Student: A tryptophan sits on a helix at the binding site of our target, tRNA 2-thiouridine synthesizing protein A from Promicromonospora. The binder is a nanobody, numbered sequentially rather than by an antibody scheme.

Target: MSDTLVDARGLRCPLPVIRLAAAAKGLPAGTELTVLSTDPAAKHDVPAWCRMRGHEHVATREHHSGSPGEEGRDAGADNTPGDEGWDETADEGWDGWAVTVRLG

Starting design: QLQLVETGGGLVKPGGSLRLSCVVSGFISGNIVLAWVRQAPGKELEWVSSIFLASGSTYYEDSVKGRFTISTDNAKNTLYLQMSSLKPEDTAVYYCARVDVEDYEEIYWGQGTQVTVSS

Backbone model:
Amino acid sequence: MSDTLVDARGLRCPLPVIRLAAAAKGLPAGTELTVLSTDPAAKHDVPAWCRMRGHEHVATREHHSGSPGEEGRDAGADNTPGDEGWDETADEGWDGWAVTVRLG
Amino acid sequence: QLQLVETGGGLVKPGGSLRLSCVVSGFISGNIVLAWVRQAPGKELEWVSSIFLASGSTYYEDSVKGRFTISTDNAKNTLYLQMSSLKPEDTAVYYCARVDVEDYEEIYWGQGTQVTVSS
């Protein structure tokens, strides 16, 4: 998974979609990027941006610091760096979204 | 030539309401964010509210949530800010701003309209 990661956590609309657009500049068609956002507007802004630019909205994944499946004994014991996926312990426990696009 | 022209400011008592308007001339596309930004005396610019036209998503600064409503009339190229339950701390010059998501370093500003909330 060599996707480009755009960290827009803590940024409010419109900054997440702006950060994504800036990171996408000059990249070839077929490139995948994932933007991380704590602002719920990104769930709608990023797909809308894709429609305007001819990109593909691949997926939106919710991130919950208190996810039931991740809050068991293992989740509590493994709040250290090194979990698969995003580093959920690098922050103070964030809720938000990871939105993946593929450039057209 | 792109121009933004704000109107609707004035003097209002605490608890009152005002509606700000911004007419945006020039080309408008869905890849545009329209925003209201205010500056109180002696303070830095504060982004109050915005709308991304492609999605209709809105943003509100915490201190104005529930009191201010941003909207657009695309047929008239007009952005609105309906302000209610106004407080003295809302006193500021309110600017209309236009940001192209693809060229975020170019922000187009209106001249500003003064809102004064005082008894």

How does the nanobody meet that tryptophan?

Tutor: Every structure and outcome here is computed, not measured. At the start, the binder's Glu102 in CDR3 hydrogen-bonds to that residue, Trp49, and forms a salt bridge with target Arg53. Other binder side chains cover the target's nonpolar Pro14, Val17 and Ile18, while CDR2 meets its Asp45. Each design is made from, and compared with, the best so far, called the incumbent.

Student: Should I prioritize the binder edits Val33 to Ala and Val101 to Leu?

Tutor: No, predicted binding falls, so the start remains the incumbent. Val33 in CDR1 rests on target Pro14, and Val101 in CDR3 on target Val17 and Ile18. The edited binder has no reliable placement. Alanine may leave a gap or leucine may crowd the helix, but the pair cannot tell us which.

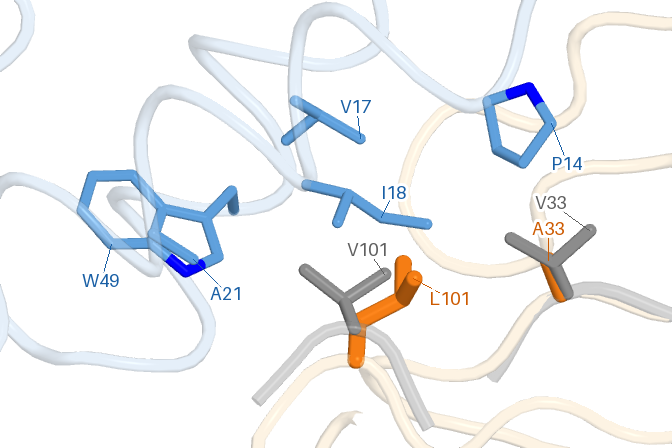
Val33 to Ala and Val101 to Leu on the earlier pose, with old side chains gray, new ones orange, and target residues, including Pro14, Val17 and Ile18, blue. The close-ups each come from a single predicted structure, whose polar contacts are dashed; the discussion ignores those that don't recur across predictions.

Student: Could you tell me whether Val99 to Gly improves affinity?

Tutor: No, predicted affinity is about steady, and the incumbent stays. This CDR3 valine only grazes target Ile18, and glycine makes no lasting contact, so there seems little to lose in this pose.

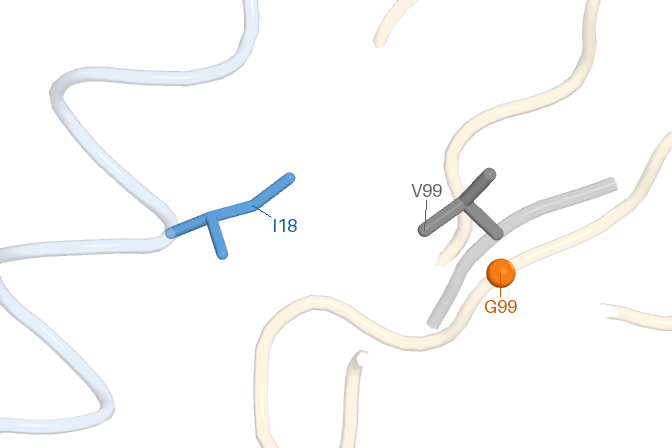
Val99 to Gly beside target Ile18.

Student: Characterise the effect of Phe52 to Tyr with Glu102 to Leu.

Tutor: Unfavourable: modelled binding suffers, and neither edit is kept. Phe52 in CDR2 lies against target Asp45, while Glu102 holds target Trp49 and Arg53. The new pose is uncertain. Leucine can make neither of the glutamate's polar bonds, a plausible cost, though tyrosine's hydroxyl may also matter.

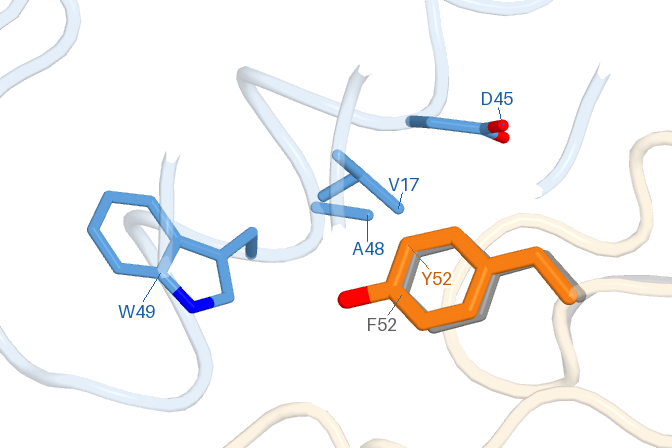
Phe52 to Tyr near target Val17, Asp45 and Trp49.

Student: Is Tyr104 to Pro bad news for binding?

Tutor: No, the prediction is good news, and this becomes the incumbent. The CDR3 tyrosine touches target Ile18 and Ala22, whereas proline keeps only Ile18. Binder Tyr59 also loses target Cys13. Those contacts don't explain the gain; perhaps proline's constrained backbone steadies the loop.

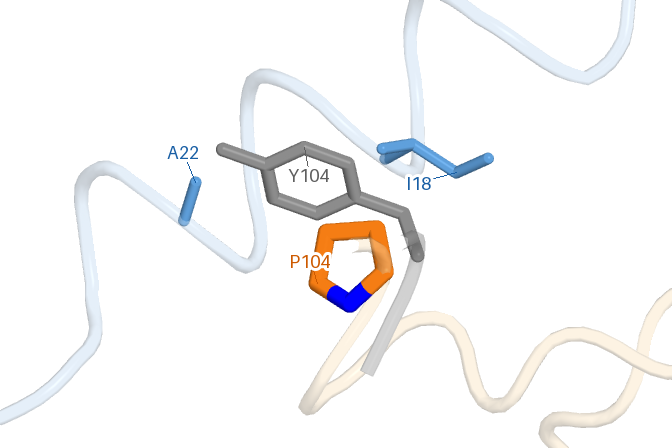
Tyr104 to Pro beside target Ile18 and Ala22.

Student: Does Ser57 to Asp with Val101 to Ala deserve priority?

Tutor: No, predicted binding falls sharply, so we drop both. Ser57 in CDR2 hydrogen-bonds to target Asp45, and Val101 leans on target Ile18. No dependable complex emerges afterwards. Aspartate could repel Asp45, and alanine offers less nonpolar surface.

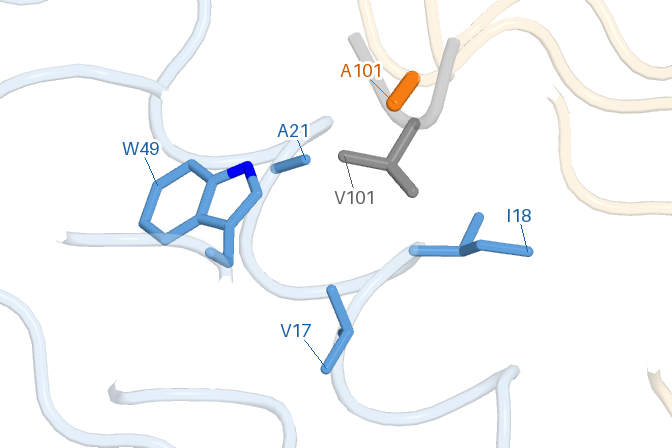
Val101 to Ala near target Val17 and Ile18.

Student: Does Ser57 to Thr with Glu102 to Asp improve affinity?

Tutor: No, computed affinity drops, and the incumbent stands. Thr57 keeps the hydrogen bond to target Asp45 and adds packing against it and Ala41. Asp102 retains the bonds to target Trp49 and Arg53. Binder Tyr59 and Val101 even regain target Cys13 and Val17, respectively, so the contacts leave this loss unexplained.

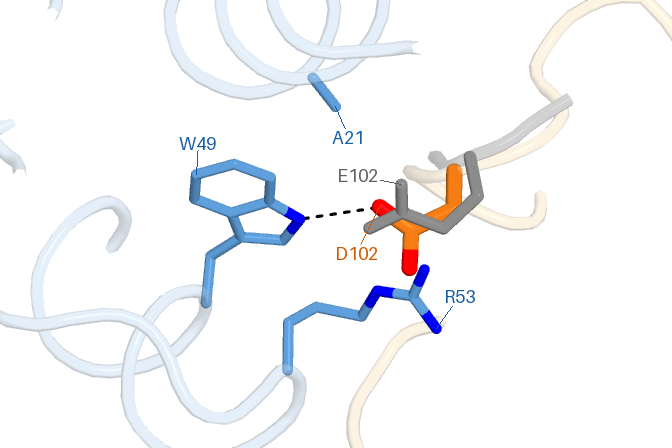
Glu102 to Asp near target Trp49 and Arg53.

Student: How would you characterise Phe52 to Arg with Asp103 to Glu?

Tutor: Very favourable: predicted binding improves greatly, making this the incumbent. Where Phe52 lies against target Val17 and Asp45, arginine forms a salt bridge with Asp45. In CDR3, Asp103 only brushes target Lys25, while Glu103 packs against target Arg53 and pairs with its charge.

The binder also shifts. Its Val33 gains target Cys13, and its framework Trp47 gains target Pro14 and Leu15, while its Ala54 and Ser55 let go of target Ala48 and Asp45. Matching charges probably helps, but neither edit can take the credit alone.

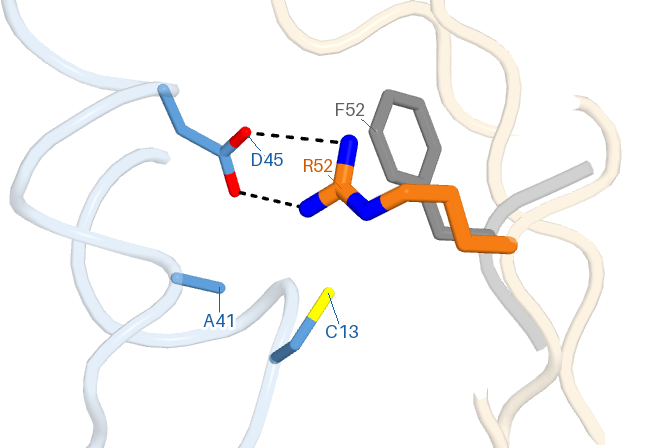
Phe52 to Arg near target Cys13, Ala41 and Asp45, with the old binder laid onto the new pose.

Student: May I ask whether Gly30 to Glu is bad news?

Tutor: Yes, very bad news for predicted binding, so glycine stays. This CDR1 residue has no stable target contact, and the variant cannot be placed with confidence. Contacts offer no explanation, though the loop may need a backbone shape that glycine adopts easily.

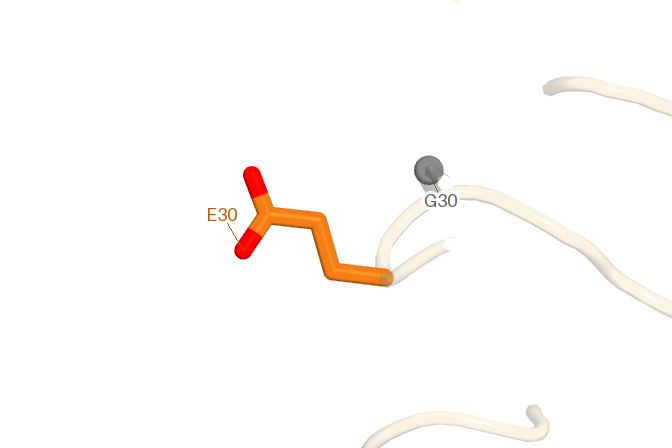
Gly30 to Glu on the earlier pose, with no target residue close enough to draw.

Student: Should I put Ile107 to Trp high on my list?

Tutor: No, leave it out; expected binding falls steeply. Ile107 in CDR3 sits against target Ile18, and with tryptophan the docking becomes uncertain. Both are hydrophobic, but the broad ring may not fit here.

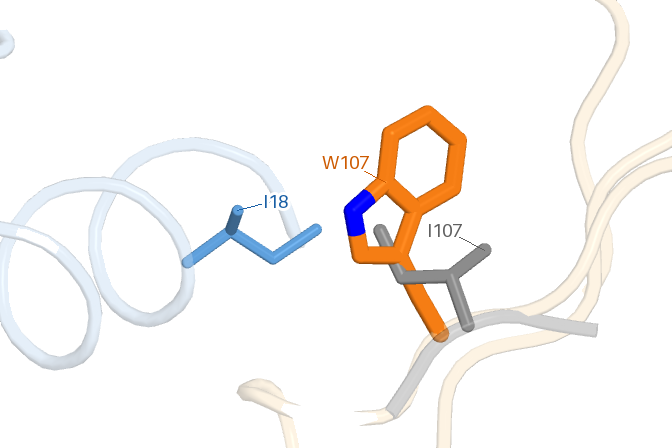
Ile107 to Trp beside target Ile18.

Student: Would Glu105 to Arg raise affinity?

Tutor: No, predicted affinity drops a long way, and glutamate stays. In the incumbent, this CDR3 residue touches target Ala21, hydrogen-bonds to Trp49 and forms a salt bridge with Arg53. The variant finds no convincing pose. Reversing the charge probably turns attraction to Arg53 into repulsion.

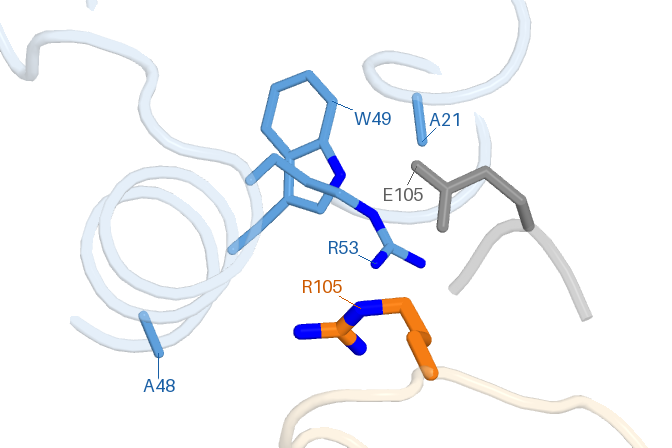
Glu105 to Arg on the earlier pose, near target Ala21, Trp49 and Arg53.

Student: Describe the effect of Val99 to Thr with Ile107 to Pro.

Tutor: Strongly unfavourable: modelled binding suffers, and both are discarded. Val99 now nestles against target Pro14 and Ile18, and Ile107 also meets Ile18. The variant's placement is unresolved. Threonine brings a hydroxyl to a nonpolar patch and proline may distort the backbone; either could be responsible.

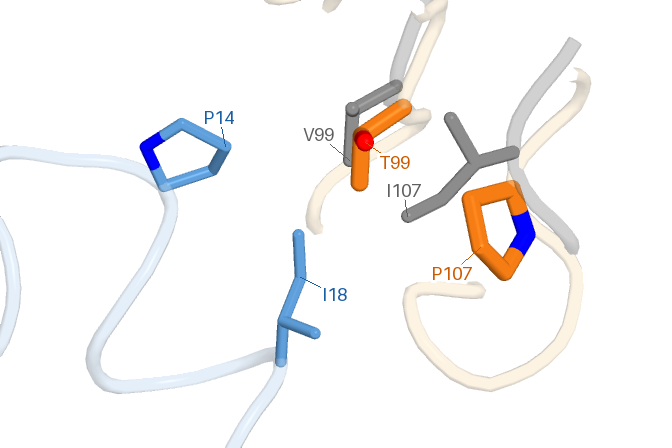
Val99 to Thr and Ile107 to Pro near target Pro14 and Ile18.

Student: Is Pro104 to Trp with Glu105 to Ile bad news?

Tutor: Yes, predicted binding is far weaker, so the incumbent holds. Pro104 now fits among target Val17, Ile18, Ala21 and Trp49, while Glu105 bonds to Trp49 and Arg53. No trustworthy arrangement appears after the edits. Tryptophan may overfill that space, and isoleucine cannot supply the glutamate's polar bonds.

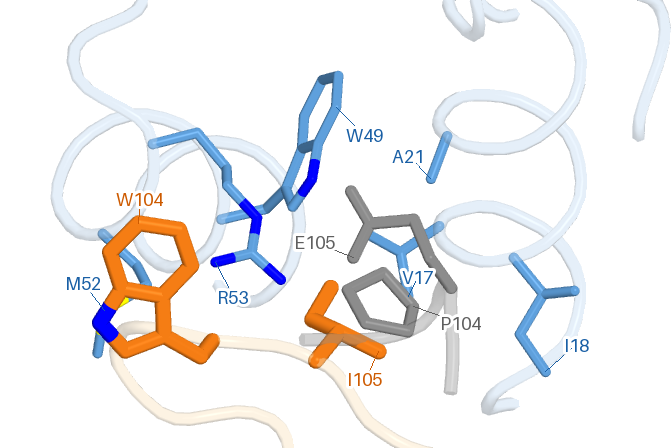
Pro104 to Trp and Glu105 to Ile on the earlier pose, near target Val17, Ile18, Trp49 and Arg53.

Student: Should I prioritize Glu102 to Leu with Glu105 to Thr?

Tutor: No, pass over it; computed binding falls heavily. Glu102 now lies against target Ala48 and Met52, and leucine keeps both contacts. Thr105 keeps target Ala21 but loses the bonds to Trp49 and Arg53, and binder Glu103 stops packing against Arg53. That points toward position 105, although the edits are not separated.

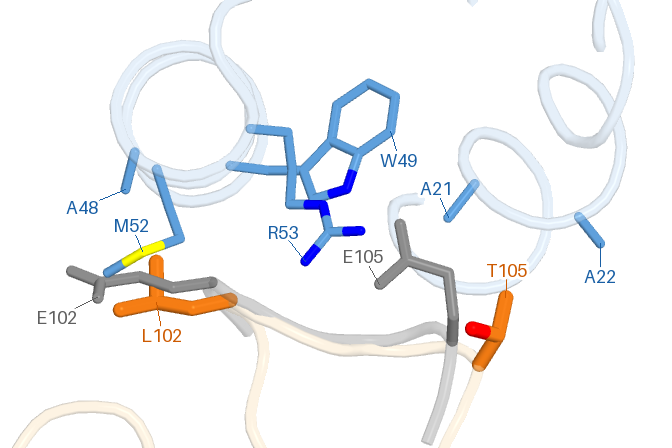
Glu102 to Leu and Glu105 to Thr near target Ala48, Trp49, Met52 and Arg53.

Student: Can you say whether Glu102 to Gln with Ile107 to Leu improves affinity?

Tutor: It doesn't: expected affinity drops sharply, and neither is carried forward. The original residues touch target Ala48 and Met52, and target Ile18, respectively; the new contacts cannot be read reliably. These edits look mild, but one removes a charge and the other moves a branch, and either might upset the fit.

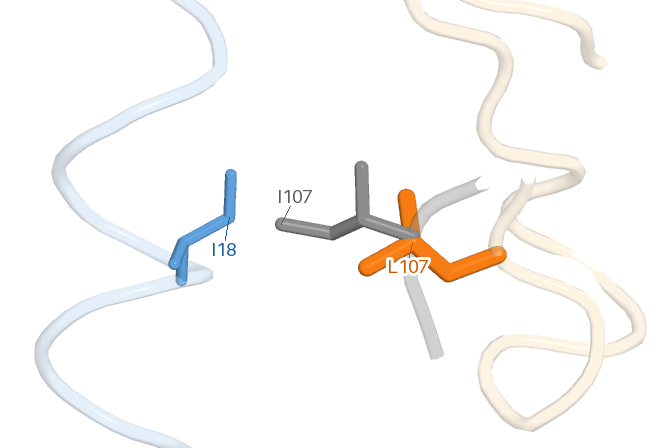
Ile107 to Leu on the earlier pose, beside target Ile18.

Student: Characterise Tyr59 to Ile with Glu102 to Trp.

Tutor: Unfavourable: predicted binding suffers badly, leaving the incumbent in place. Tyr59 in CDR2 rests against target Arg12 and Cys13, and Glu102 against target Ala48 and Met52. The variant has no settled pose. Isoleucine's branching or tryptophan's bulk may be hard to accommodate.

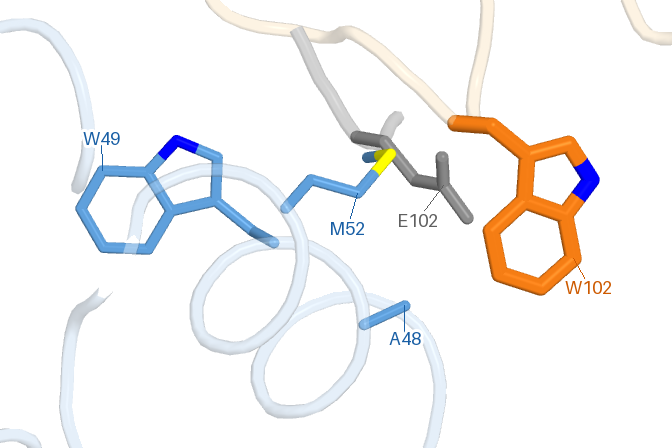
Glu102 to Trp near target Ala48, Trp49 and Met52.

Student: Would Arg52 to His with Tyr59 to Lys be bad news?

Tutor: Yes, modelled binding is much worse, so neither stays. The incumbent's salt bridge to target Asp45 and packing against Arg12 and Cys13 give way to a doubtful pose. Histidine is shorter than arginine and mostly neutral, so it may lose the bridge, while lysine could repel target Arg12.

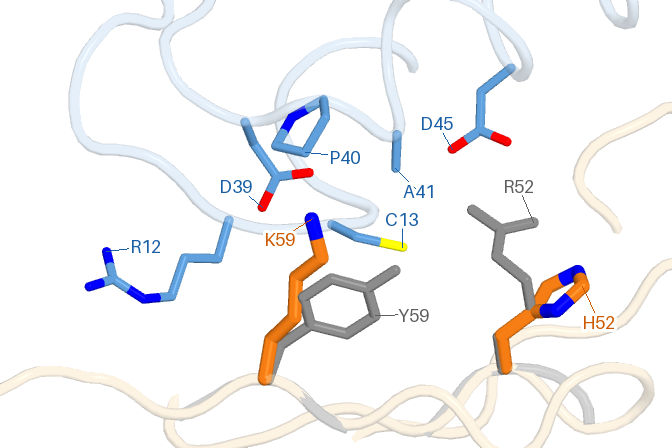
Arg52 to His and Tyr59 to Lys on the earlier pose, near target Arg12, Cys13 and Asp45.

Student: Is Tyr59 to Phe with Pro104 to Asp one to prioritize?

Tutor: No, set it aside; predicted binding falls greatly. Tyr59 meets target Arg12 and Cys13, and Pro104 meets the target's nonpolar patch around Val17 and Ile18. The new geometry is unclear. Burying aspartate there would probably be costly, though the lost tyrosine hydroxyl may contribute.

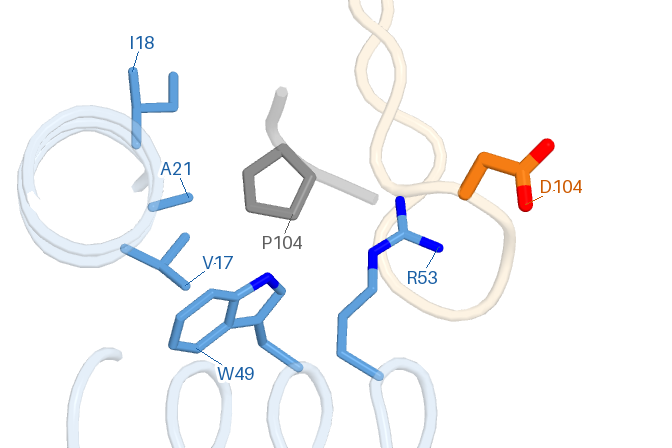
Pro104 to Asp on the earlier pose, near target Val17, Ile18, Ala21 and Trp49.

Student: Does Asn31 to Leu with Tyr59 to Asn improve affinity?

Tutor: Yes, predicted affinity improves, and this becomes the incumbent. In CDR1, Asn31 skims target Asp45, whereas leucine skims Ala48. Asn59 keeps target Arg12 but gives up Cys13. These small changes don't explain the gain or show which edit brings it, but position 59 evidently can do without an aromatic ring.

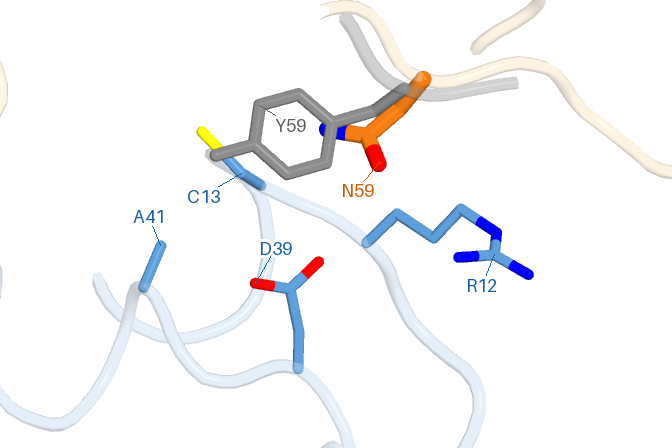
Tyr59 to Asn near target Arg12 and Cys13.

Student: Is Glu103 to Asp bad news for binding?

Tutor: Yes, the predicted loss is large, so glutamate stays. Glu103 packs against target Arg53 and forms a salt bridge with it; aspartate has no lasting target contact, and the pose shifts. Binder Lys65 moves away from the like charge of target Arg12, apparently without compensating. Aspartate has the same charge but is one carbon shorter, which suggests that reach matters.

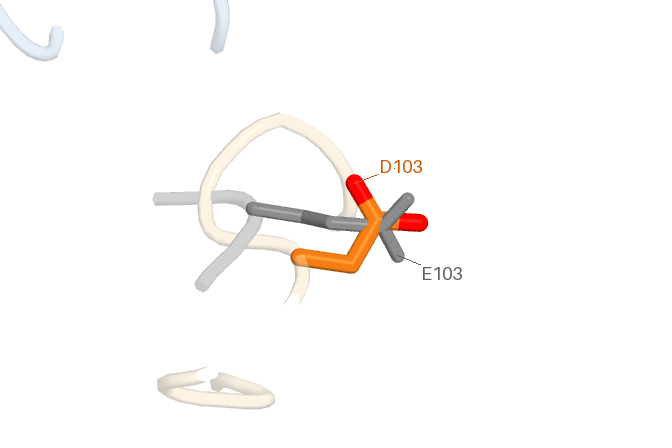
Glu103 to Asp, with the old binder laid onto the new pose and no target residue near enough to draw.

Student: Which design is best overall?

Tutor: The one carrying Asn31 to Leu, Phe52 to Arg, Tyr59 to Asn, Asp103 to Glu and Tyr104 to Pro. Its predicted binding is far better than the start's, and its interface is modelled with confidence.

Its sequence is: QLQLVETGGGLVKPGGSLRLSCVVSGFISGLIVLAWVRQAPGKELEWVSSIRLASGSTNYEDSVKGRFTISTDNAKNTLYLQMSSLKPEDTAVYYCARVDVEEPEEIYWGQGTQVTVSS

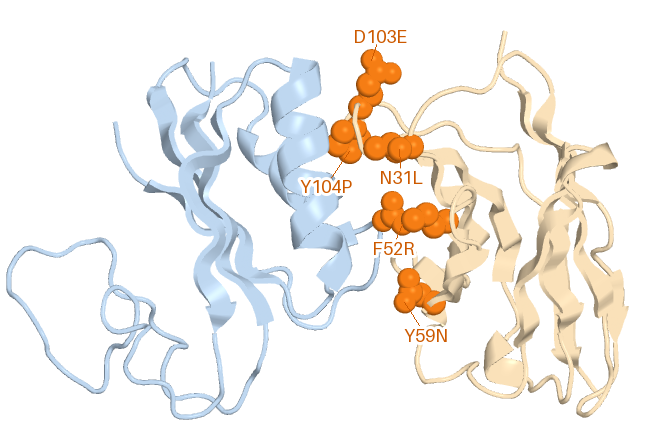
The whole final complex, with the target pale blue, the binder pale orange and side chains that differ from the start as orange spheres.

Student: What does this target want from a binder?

Tutor: The predictions favor a closely fitted nonpolar centre with matched charges around it. Binder Val33, Trp47, Val99, Val101, Pro104 and Ile107 together cover the target's Pro14, Leu15, Val17 and Ile18. Compact side chains seem to suit the CDR3 part of that patch, with proline preferred over tyrosine at 104 and isoleucine over tryptophan at 107.

Around it, they favor arginine at binder position 52, facing target Asp45, and glutamates at 103 and 105, reaching target Arg53. Glu105 also hydrogen-bonds to target Trp49, and binder Ser50 to the backbone of target Cys13. Keep binder Glu102 against target Ala48 and Met52, and treat binder Leu31 and Asn59 as a pair, since they are favored only in combination here.

The predictions argue against shortening binder Glu103, reversing the charge of Glu105 or putting glutamate at Gly30, even though that glycine makes no steady contact. Less directly, the paired edits warn against adding bulk or polarity to the nonpolar centre.